# A minibinder against a Hymenobacter STAS/SEC14 domain

The starting design was an 84-residue helical minibinder directed at a STAS/SEC14 domain-containing protein from an unclassified Hymenobacter.

Target sequence: MVDFLALTHQPATSVLVARWLRAATPEELQQGYHELLSVATLHKVRYWLLDLRRRGPVSTELVQWVQQTFFPHAARELQGSIYLSYFISPDHLEQLQLQPDWFAEDQGHCLARLFTDERQATEWLSQTRQQEQVA

Starting binder: SAEEKKLAVKQAVKEMRQILMYILVAEIGGEEFNRQVLNLEEVEKEIKKAYKRAKKYLSKKEQAKYENIIKRLKKLVKHLKKLM

Structure prediction before any mutation:
């Protein structure tokens, strides 16, 4: 169990919650994403909430690796698209004077939205899961 | 071709989303924030240019989508430049 990332599978909602607990080195960040995928594979969960409020800034190189290498790999391993709620600090959006709806990602292998409210982040994942199961 | 022009708009919008990921999710600051805001301004110009060339090949629904993106992005770039 690492001290920079808490992983919690919520079976009732079929959500995997990944909470970054502090700023982490690039190596710790990559390790954390691999551990997240390991837990997601064990429970066969494609609906992820990433709590980034305490993670702090990361490099553009890490973001590129996550988007271009990690998520496509994860989607192949889980045999389906990853649905991702980015749970970010309200302070960050306030400083930018932006609303979270500025970000919506739909690249086939990963569909992502931004939230500053955990209930809304969880609800979007639940709605997406229900829509995917009916389809 | 029409497909190439439509693809150019999609690629430019994808570039916009990448920069927004850096600003919103990576939480970049300082000199890197300034660089990415200037990059976003250039991408705004690319989207407008690509959209103009593709517009006649797009459905009315697609036109409304891209026009909304362009309108919102113009306001966003103007706003973010104040924070540089």
């Amino acid at each position: 169990m690492v001290d920079f990332l808490a992983l919690t599978h919520q079976p009732a909602t079929s959500v995997l919650v990944a909470r970054w607990l502090r700023a982490a080195t690039p190596e710790e960040l990559q390790q954390g994403y691999h551990e997240l995928l390991s837990v997601a594979t064990l429970h066969k969960v494609r609906y992820w909430l990433l709590d980034l409020r305490r993670r702090g800034p990361v490099s553009t190189e890490l973001v590129q690796w996550v988007q271009q290498t990690f998520f496509p790999h994860a989607a192949r391993e889980l045999q389906g698209s990853i649905y991702l709620s980015y749970f970010i600090s309200p302070d960050h959006l306030e400083q930018l004077q932006l609303q979270p709806d500025w970000f919506a990602e739909d690249q086939g292998h990963c569909l992502a939205r931004l939230f500053t409210d955990e209930r809304q982040a969880t609800e979007w994942l639940s709605q997406t899961r229900q829509q995917e199961q009916v389809a | 071709s029409a497909e190439e022009k439509k693809l150019a708009v999609k690629q430019a919008v994808k570039e916009m989303r990448q920069i927004l990921m850096y600003i919103l999710v990576a939480e970049i600051g300082g000199e890197e924030f300034n660089r990415q805001v200037l990059n976003l301004e250039e991408v705004e110009k690319e989207i407008k240019k690509a959209y103009k060339r593709a517009k006649k090949y797009l459905s009315k629904k697609e036109q409304a989508k891209y026009e909304n993106i362009i309108k919102r992005l113009k306001k966003l770039v103007k706003h973010l430049k104040k924070l540089m």

The binder's helix 1 lay across target Val63, Tyr86, Leu98 and Phe103. The following loop ran beside target Pro57 and Val58, helix 2 reached Thr60, and helix 3 covered Leu96 and Trp102. All structures and outcomes here are unverified computed predictions, not measurements.

Each mutant carried one binder substitution and was compared with the baseline, the best design so far. Only predicted improvements were carried forward.

## Along helix 1

Val25Phe enlarged a residue that touched target Tyr86 and made a backbone hydrogen bond to Arg55. The model flagged a large affinity gain, and this mutant became the baseline. The phenylalanine kept both interactions and reached target Leu52, Val63 and Leu114, while binder Leu20 and Leu24 met target Phe103. The ring probably filled space that valine had left empty.

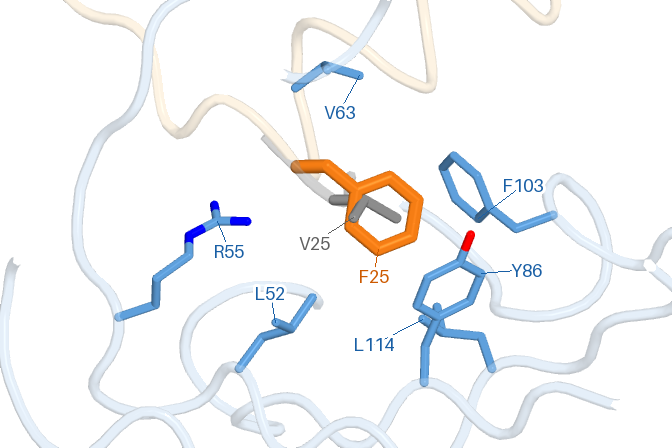
Val25Phe near target Leu52, Val63, Tyr86 and Leu114, with the old side chain gray, the new one orange and target residues blue. Throughout, dashed lines are the polar contacts of just the one model drawn; the text follows the consensus of the predictions, so the two can differ.

Met16Ala shortened a side chain resting on target Trp102. Judged against the baseline, the predicted hold was neither firmer nor looser. Alanine made no steady contact, but binder Leu73 now met the tryptophan, perhaps compensating.

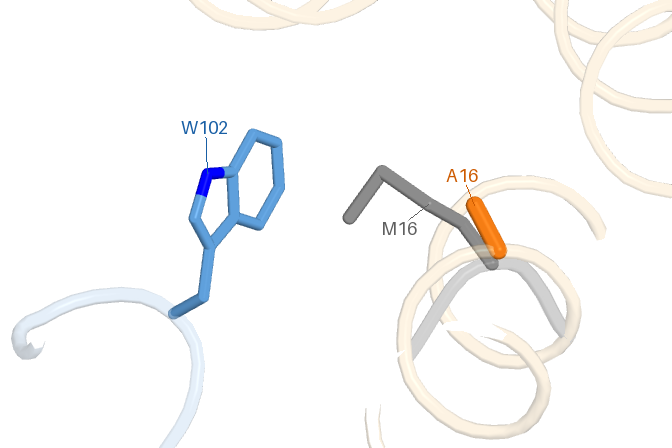
Met16Ala beside target Trp102.

Met21Leu replaced a flexible side chain lying against target Gln67 and Phe103. Per the model, binding moved upward, and the baseline now carried Leu21 alongside Phe25. Leucine kept both partners and added target Val63, suggesting that its compact, branched shape fitted this patch better.

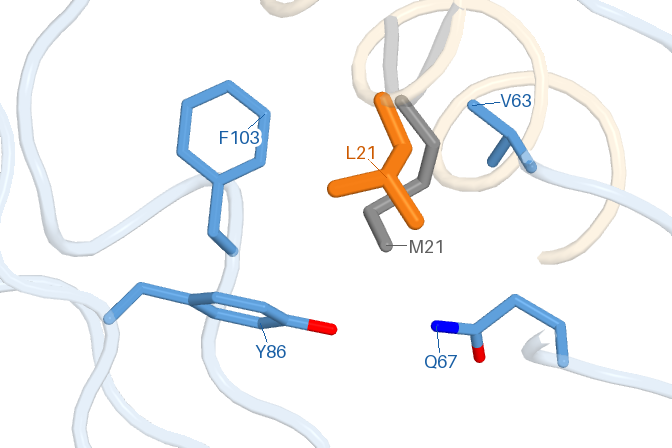
Met21Leu among target Val63, Gln67, Tyr86 and Phe103.

## The face of helix 3

Asn68Glu put a negative charge at a position with no steady target contact. All told, the mutant was predicted to bind about as before. Glutamate also found no partner, which probably explained the indifference.

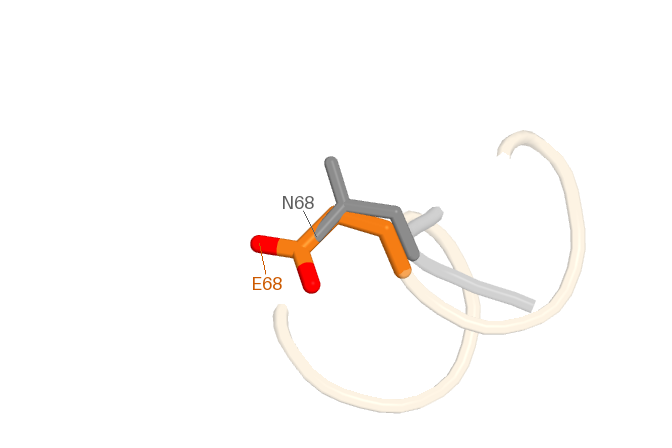
Asn68Glu, with no target residue close enough to be drawn.

His79Phe replaced a ring that touched target Leu96 and Gln97 and hydrogen-bonded to Gln97 and the Gln95 backbone. It was flagged as probably neutral for predicted affinity. Phenylalanine kept the packing without those hydrogen bonds, so they seemed dispensable, although a new bond from binder Arg17 to the target Asp101 backbone may have offset their loss.

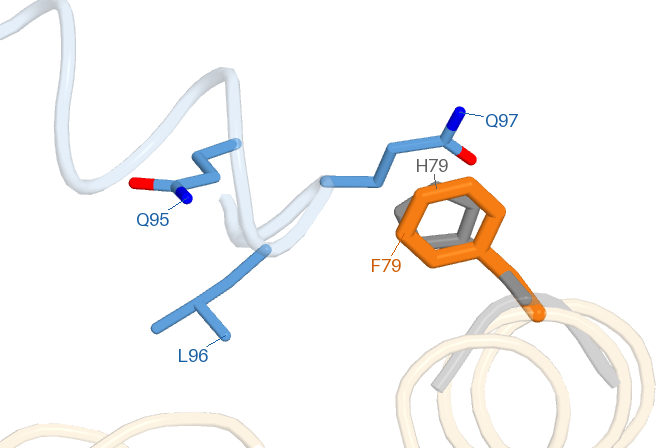
His79Phe beside target Gln95, Leu96 and Gln97.

## Where helix 1 meets the loop

Leu24Phe enlarged a residue that sat against target Leu98 and Phe103 and made a backbone hydrogen bond to His92. The modelled hold was looser than the baseline's. The ring added contacts with target Ile88, His92 and Leu93, but binder Phe25 lost target Tyr86. A different shape here may have disturbed the neighbouring fit.

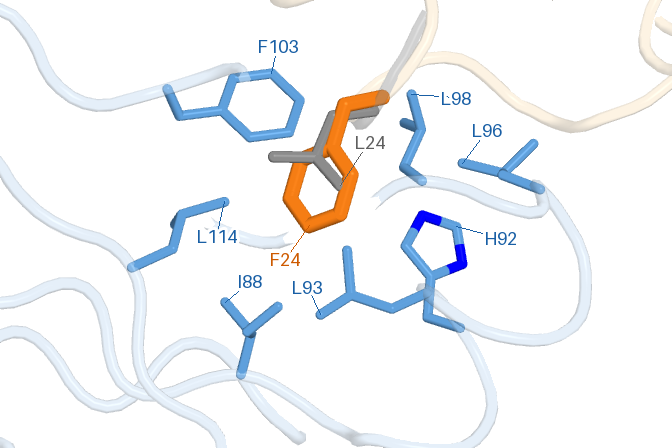
Leu24Phe among target Ile88, His92, Leu93, Leu98 and Phe103.

Glu27Gln removed the charge from a loop residue touching target Pro57. Predicted binding moved sharply downward. Glutamine still touched the proline, but binder Tyr22 lost its hydrogen bond to target Gln64, and binder Phe25 and Ile28 lost packing against target Val58 and Gln95, respectively. The charge may have mattered, though the glutamate had no salt bridge to the target that would explain this.

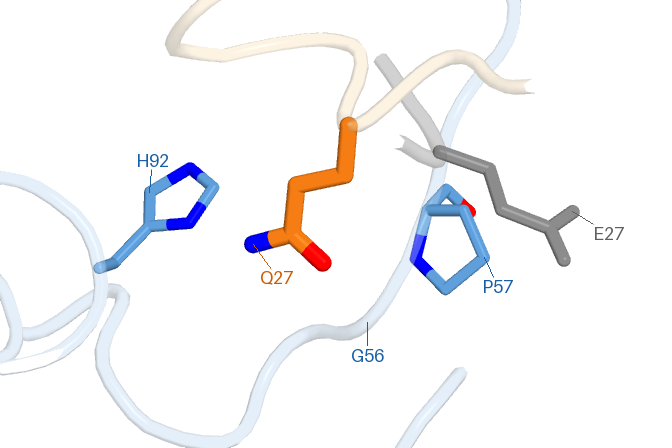
Glu27Gln near target Gly56, Pro57 and His92.

Leu24Ile shifted the branch point of the side chain touching target Leu98 and Phe103. Overall, the mutant was predicted to bind much more weakly. Isoleucine traded Phe103 for target Leu114, and binder Phe25 lost both its packing and its backbone hydrogen bond with target Val58. Since the volume was unchanged, shape was the likely cause.

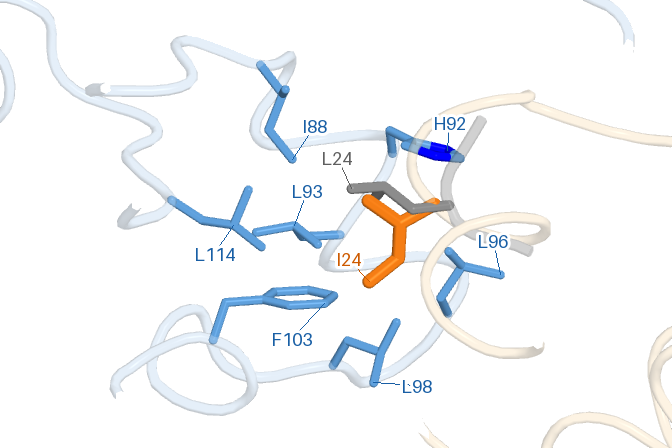
Leu24Ile among target His92, Leu98, Phe103 and Leu114.

## The rim and the central patch

Lying near the end of helix 3, Leu83Met altered a contact with target Leu96. The model flagged a large affinity loss. Methionine kept that contact, yet binder Leu21 left target Val63 and binder Tyr22 left target Gln64. The binder may have settled differently, but the local contacts did not explain why.

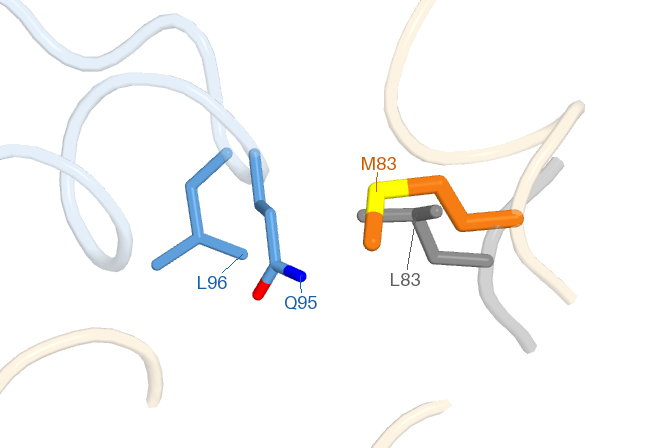
Leu83Met beside target Gln95 and Leu96.

Arg17His replaced a helix 1 residue that hydrogen-bonded to the backbone of target Trp102. Against the baseline, the predicted grip was about the same. Histidine preserved the bond and also leaned on the tryptophan, so arginine's length and charge appeared unnecessary.

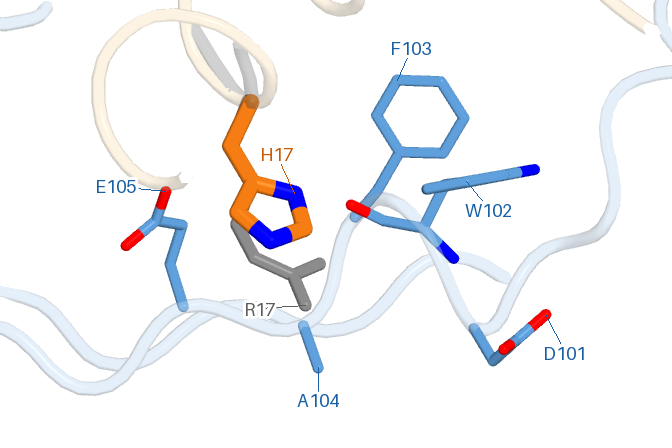
Arg17His near target Asp101, Trp102 and Phe103.

Phe25His put a polar ring in place of one that, in this baseline, touched target Leu52, Val58, Val63 and Tyr86. Per the model, binding moved neither up nor down. Histidine retained Val63 and the backbone bond to Val58, exchanging the other packing for contact and a hydrogen bond with target Arg55. Either ring apparently served, with polar bonding perhaps making up for lost hydrophobic contact.

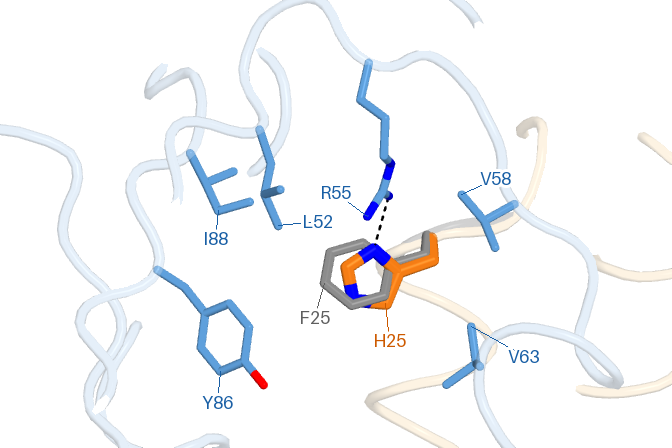
Phe25His among target Leu52, Arg55, Val58, Val63 and Tyr86.

Leu24Met placed an unbranched chain where leucine met target Leu98 and Phe103. In sum, predicted binding was far weaker. Methionine additionally reached target Ile88, His92 and Leu93, but binder Phe25 came away from target Val58 and Val63. Again, wider contact at position 24 seemed to come at its neighbour's expense.

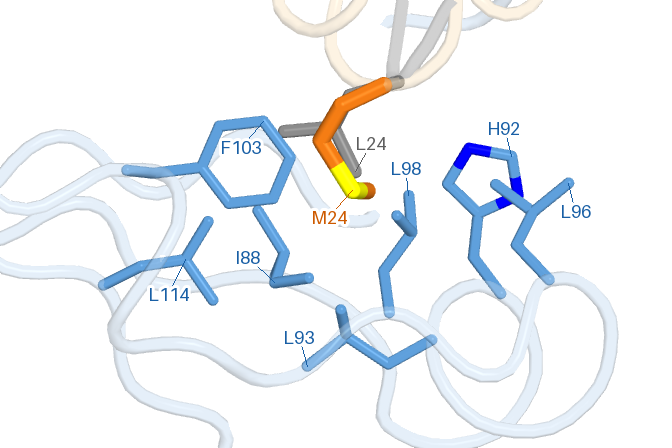
Leu24Met among target Ile88, His92, Leu93, Leu98 and Phe103.

Tyr22Leu removed a helix 1 ring that lay over target Thr60, Val63 and Gln64 and hydrogen-bonded to Gln64. The prediction flagged an affinity loss. Leucine kept Thr60 and Val63 but lost Gln64 entirely, probably because it lacked tyrosine's reach and hydroxyl.

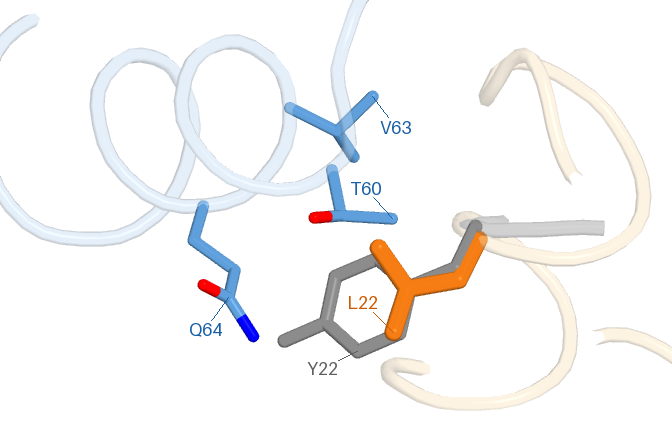
Tyr22Leu beside target Thr60, Val63 and Gln64.

## The loop and the surrounding helices

Ile28Pro stiffened the loop at a residue touching target His92, Gln95 and Leu96. Compared with the baseline, the modelled hold was essentially unchanged. Proline only grazed Gln95 and Leu96, suggesting that isoleucine's packing contributed little or that rigidity compensated.

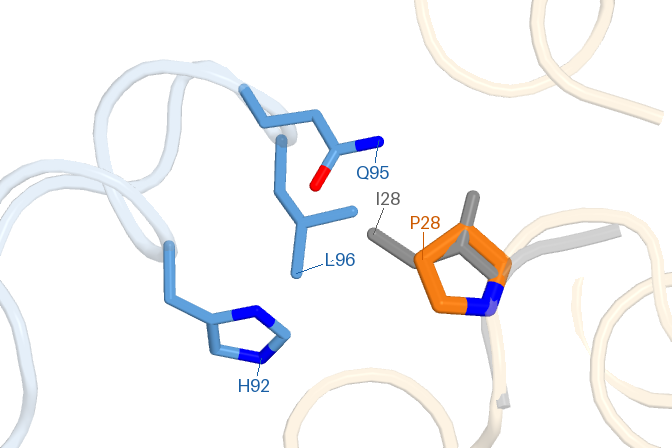
Ile28Pro near target His92, Gln95 and Leu96.

Glu32Ala trimmed a helix 2 residue that touched and hydrogen-bonded to target Thr60. Computed binding stayed roughly level. Alanine scarcely reached the threonine, so the lost bond was probably worth little, as is common where water competes.

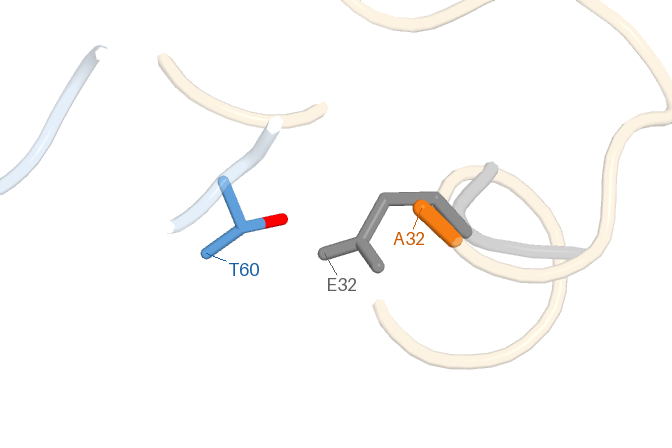
Glu32Ala beside target Thr60.

Leu80Gln made a helix 3 residue polar where it rested against target Leu96. All told, the mutant was predicted to bind far more weakly. The model could not place it confidently on the target, so its contacts could not be read. An amide may have suited neither this hydrophobic contact nor the binder's own packing.

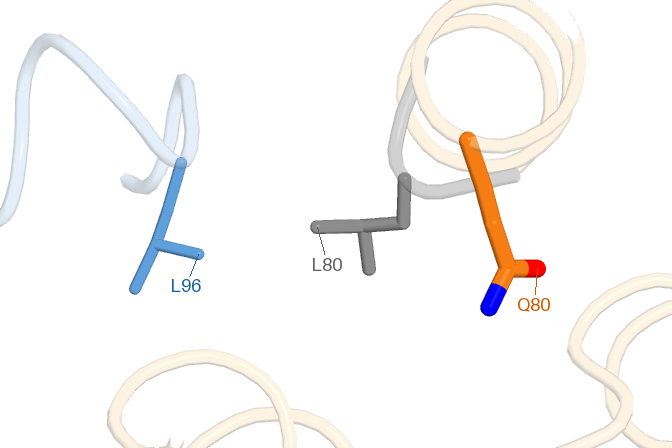
Leu80Gln beside target Leu96, with the mutant laid onto the baseline's pose.

Leu24Val shortened the helix 1 side chain bridging target Leu98 and Phe103. The model flagged a large drop in affinity. Valine kept Phe103 but lost Leu98, and binder Leu21, Tyr22 and Phe25 each gave up an interaction. Together with the other substitutions here, this suggested that leucine's particular shape helped seat helix 1.

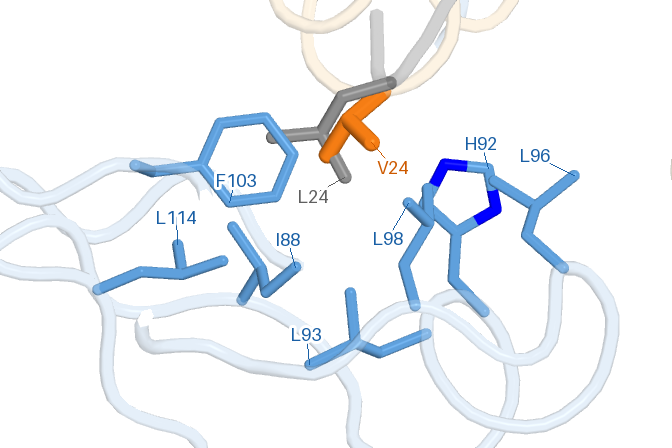
Leu24Val among target His92, Leu98 and Phe103.

## The interface as a whole

The best design combined Val25Phe and Met21Leu. It had a confidently modelled interface and was predicted to bind far better than the start.

Final binder: SAEEKKLAVKQAVKEMRQILLYILFAEIGGEEFNRQVLNLEEVEKEIKKAYKRAKKYLSKKEQAKYENIIKRLKKLVKHLKKLM

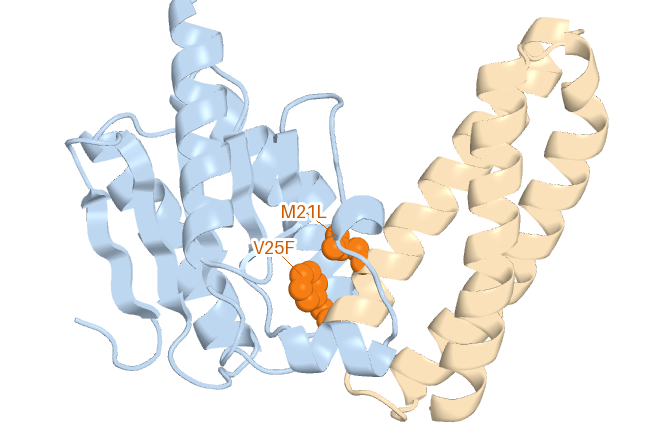
The final complex, with the target pale blue, the binder pale orange and the Val25Phe and Met21Leu side chains as orange spheres.

The predictions favored a closely fitted helix 1. On the binder, that meant leucine at 21 against target Val63 and Phe103, tyrosine at 22 reaching target Gln64, leucine at 24 against target Leu98 and Phe103, and a ring at 25, either phenylalanine or histidine, beside target Val58 and Val63. They also favored keeping binder Glu27 in the loop and binder Leu80 and Leu83 over target Leu96.

Binder positions 16, 17, 28, 32, 68 and 79 each tolerated the one substitution tried. The changes to avoid, by these predictions, were reshaping Leu24, shortening Tyr22, swapping Glu27 for its amide, making position 80 polar and putting methionine at 83. Extra contacts at one residue were a poor guide when its neighbours lost theirs.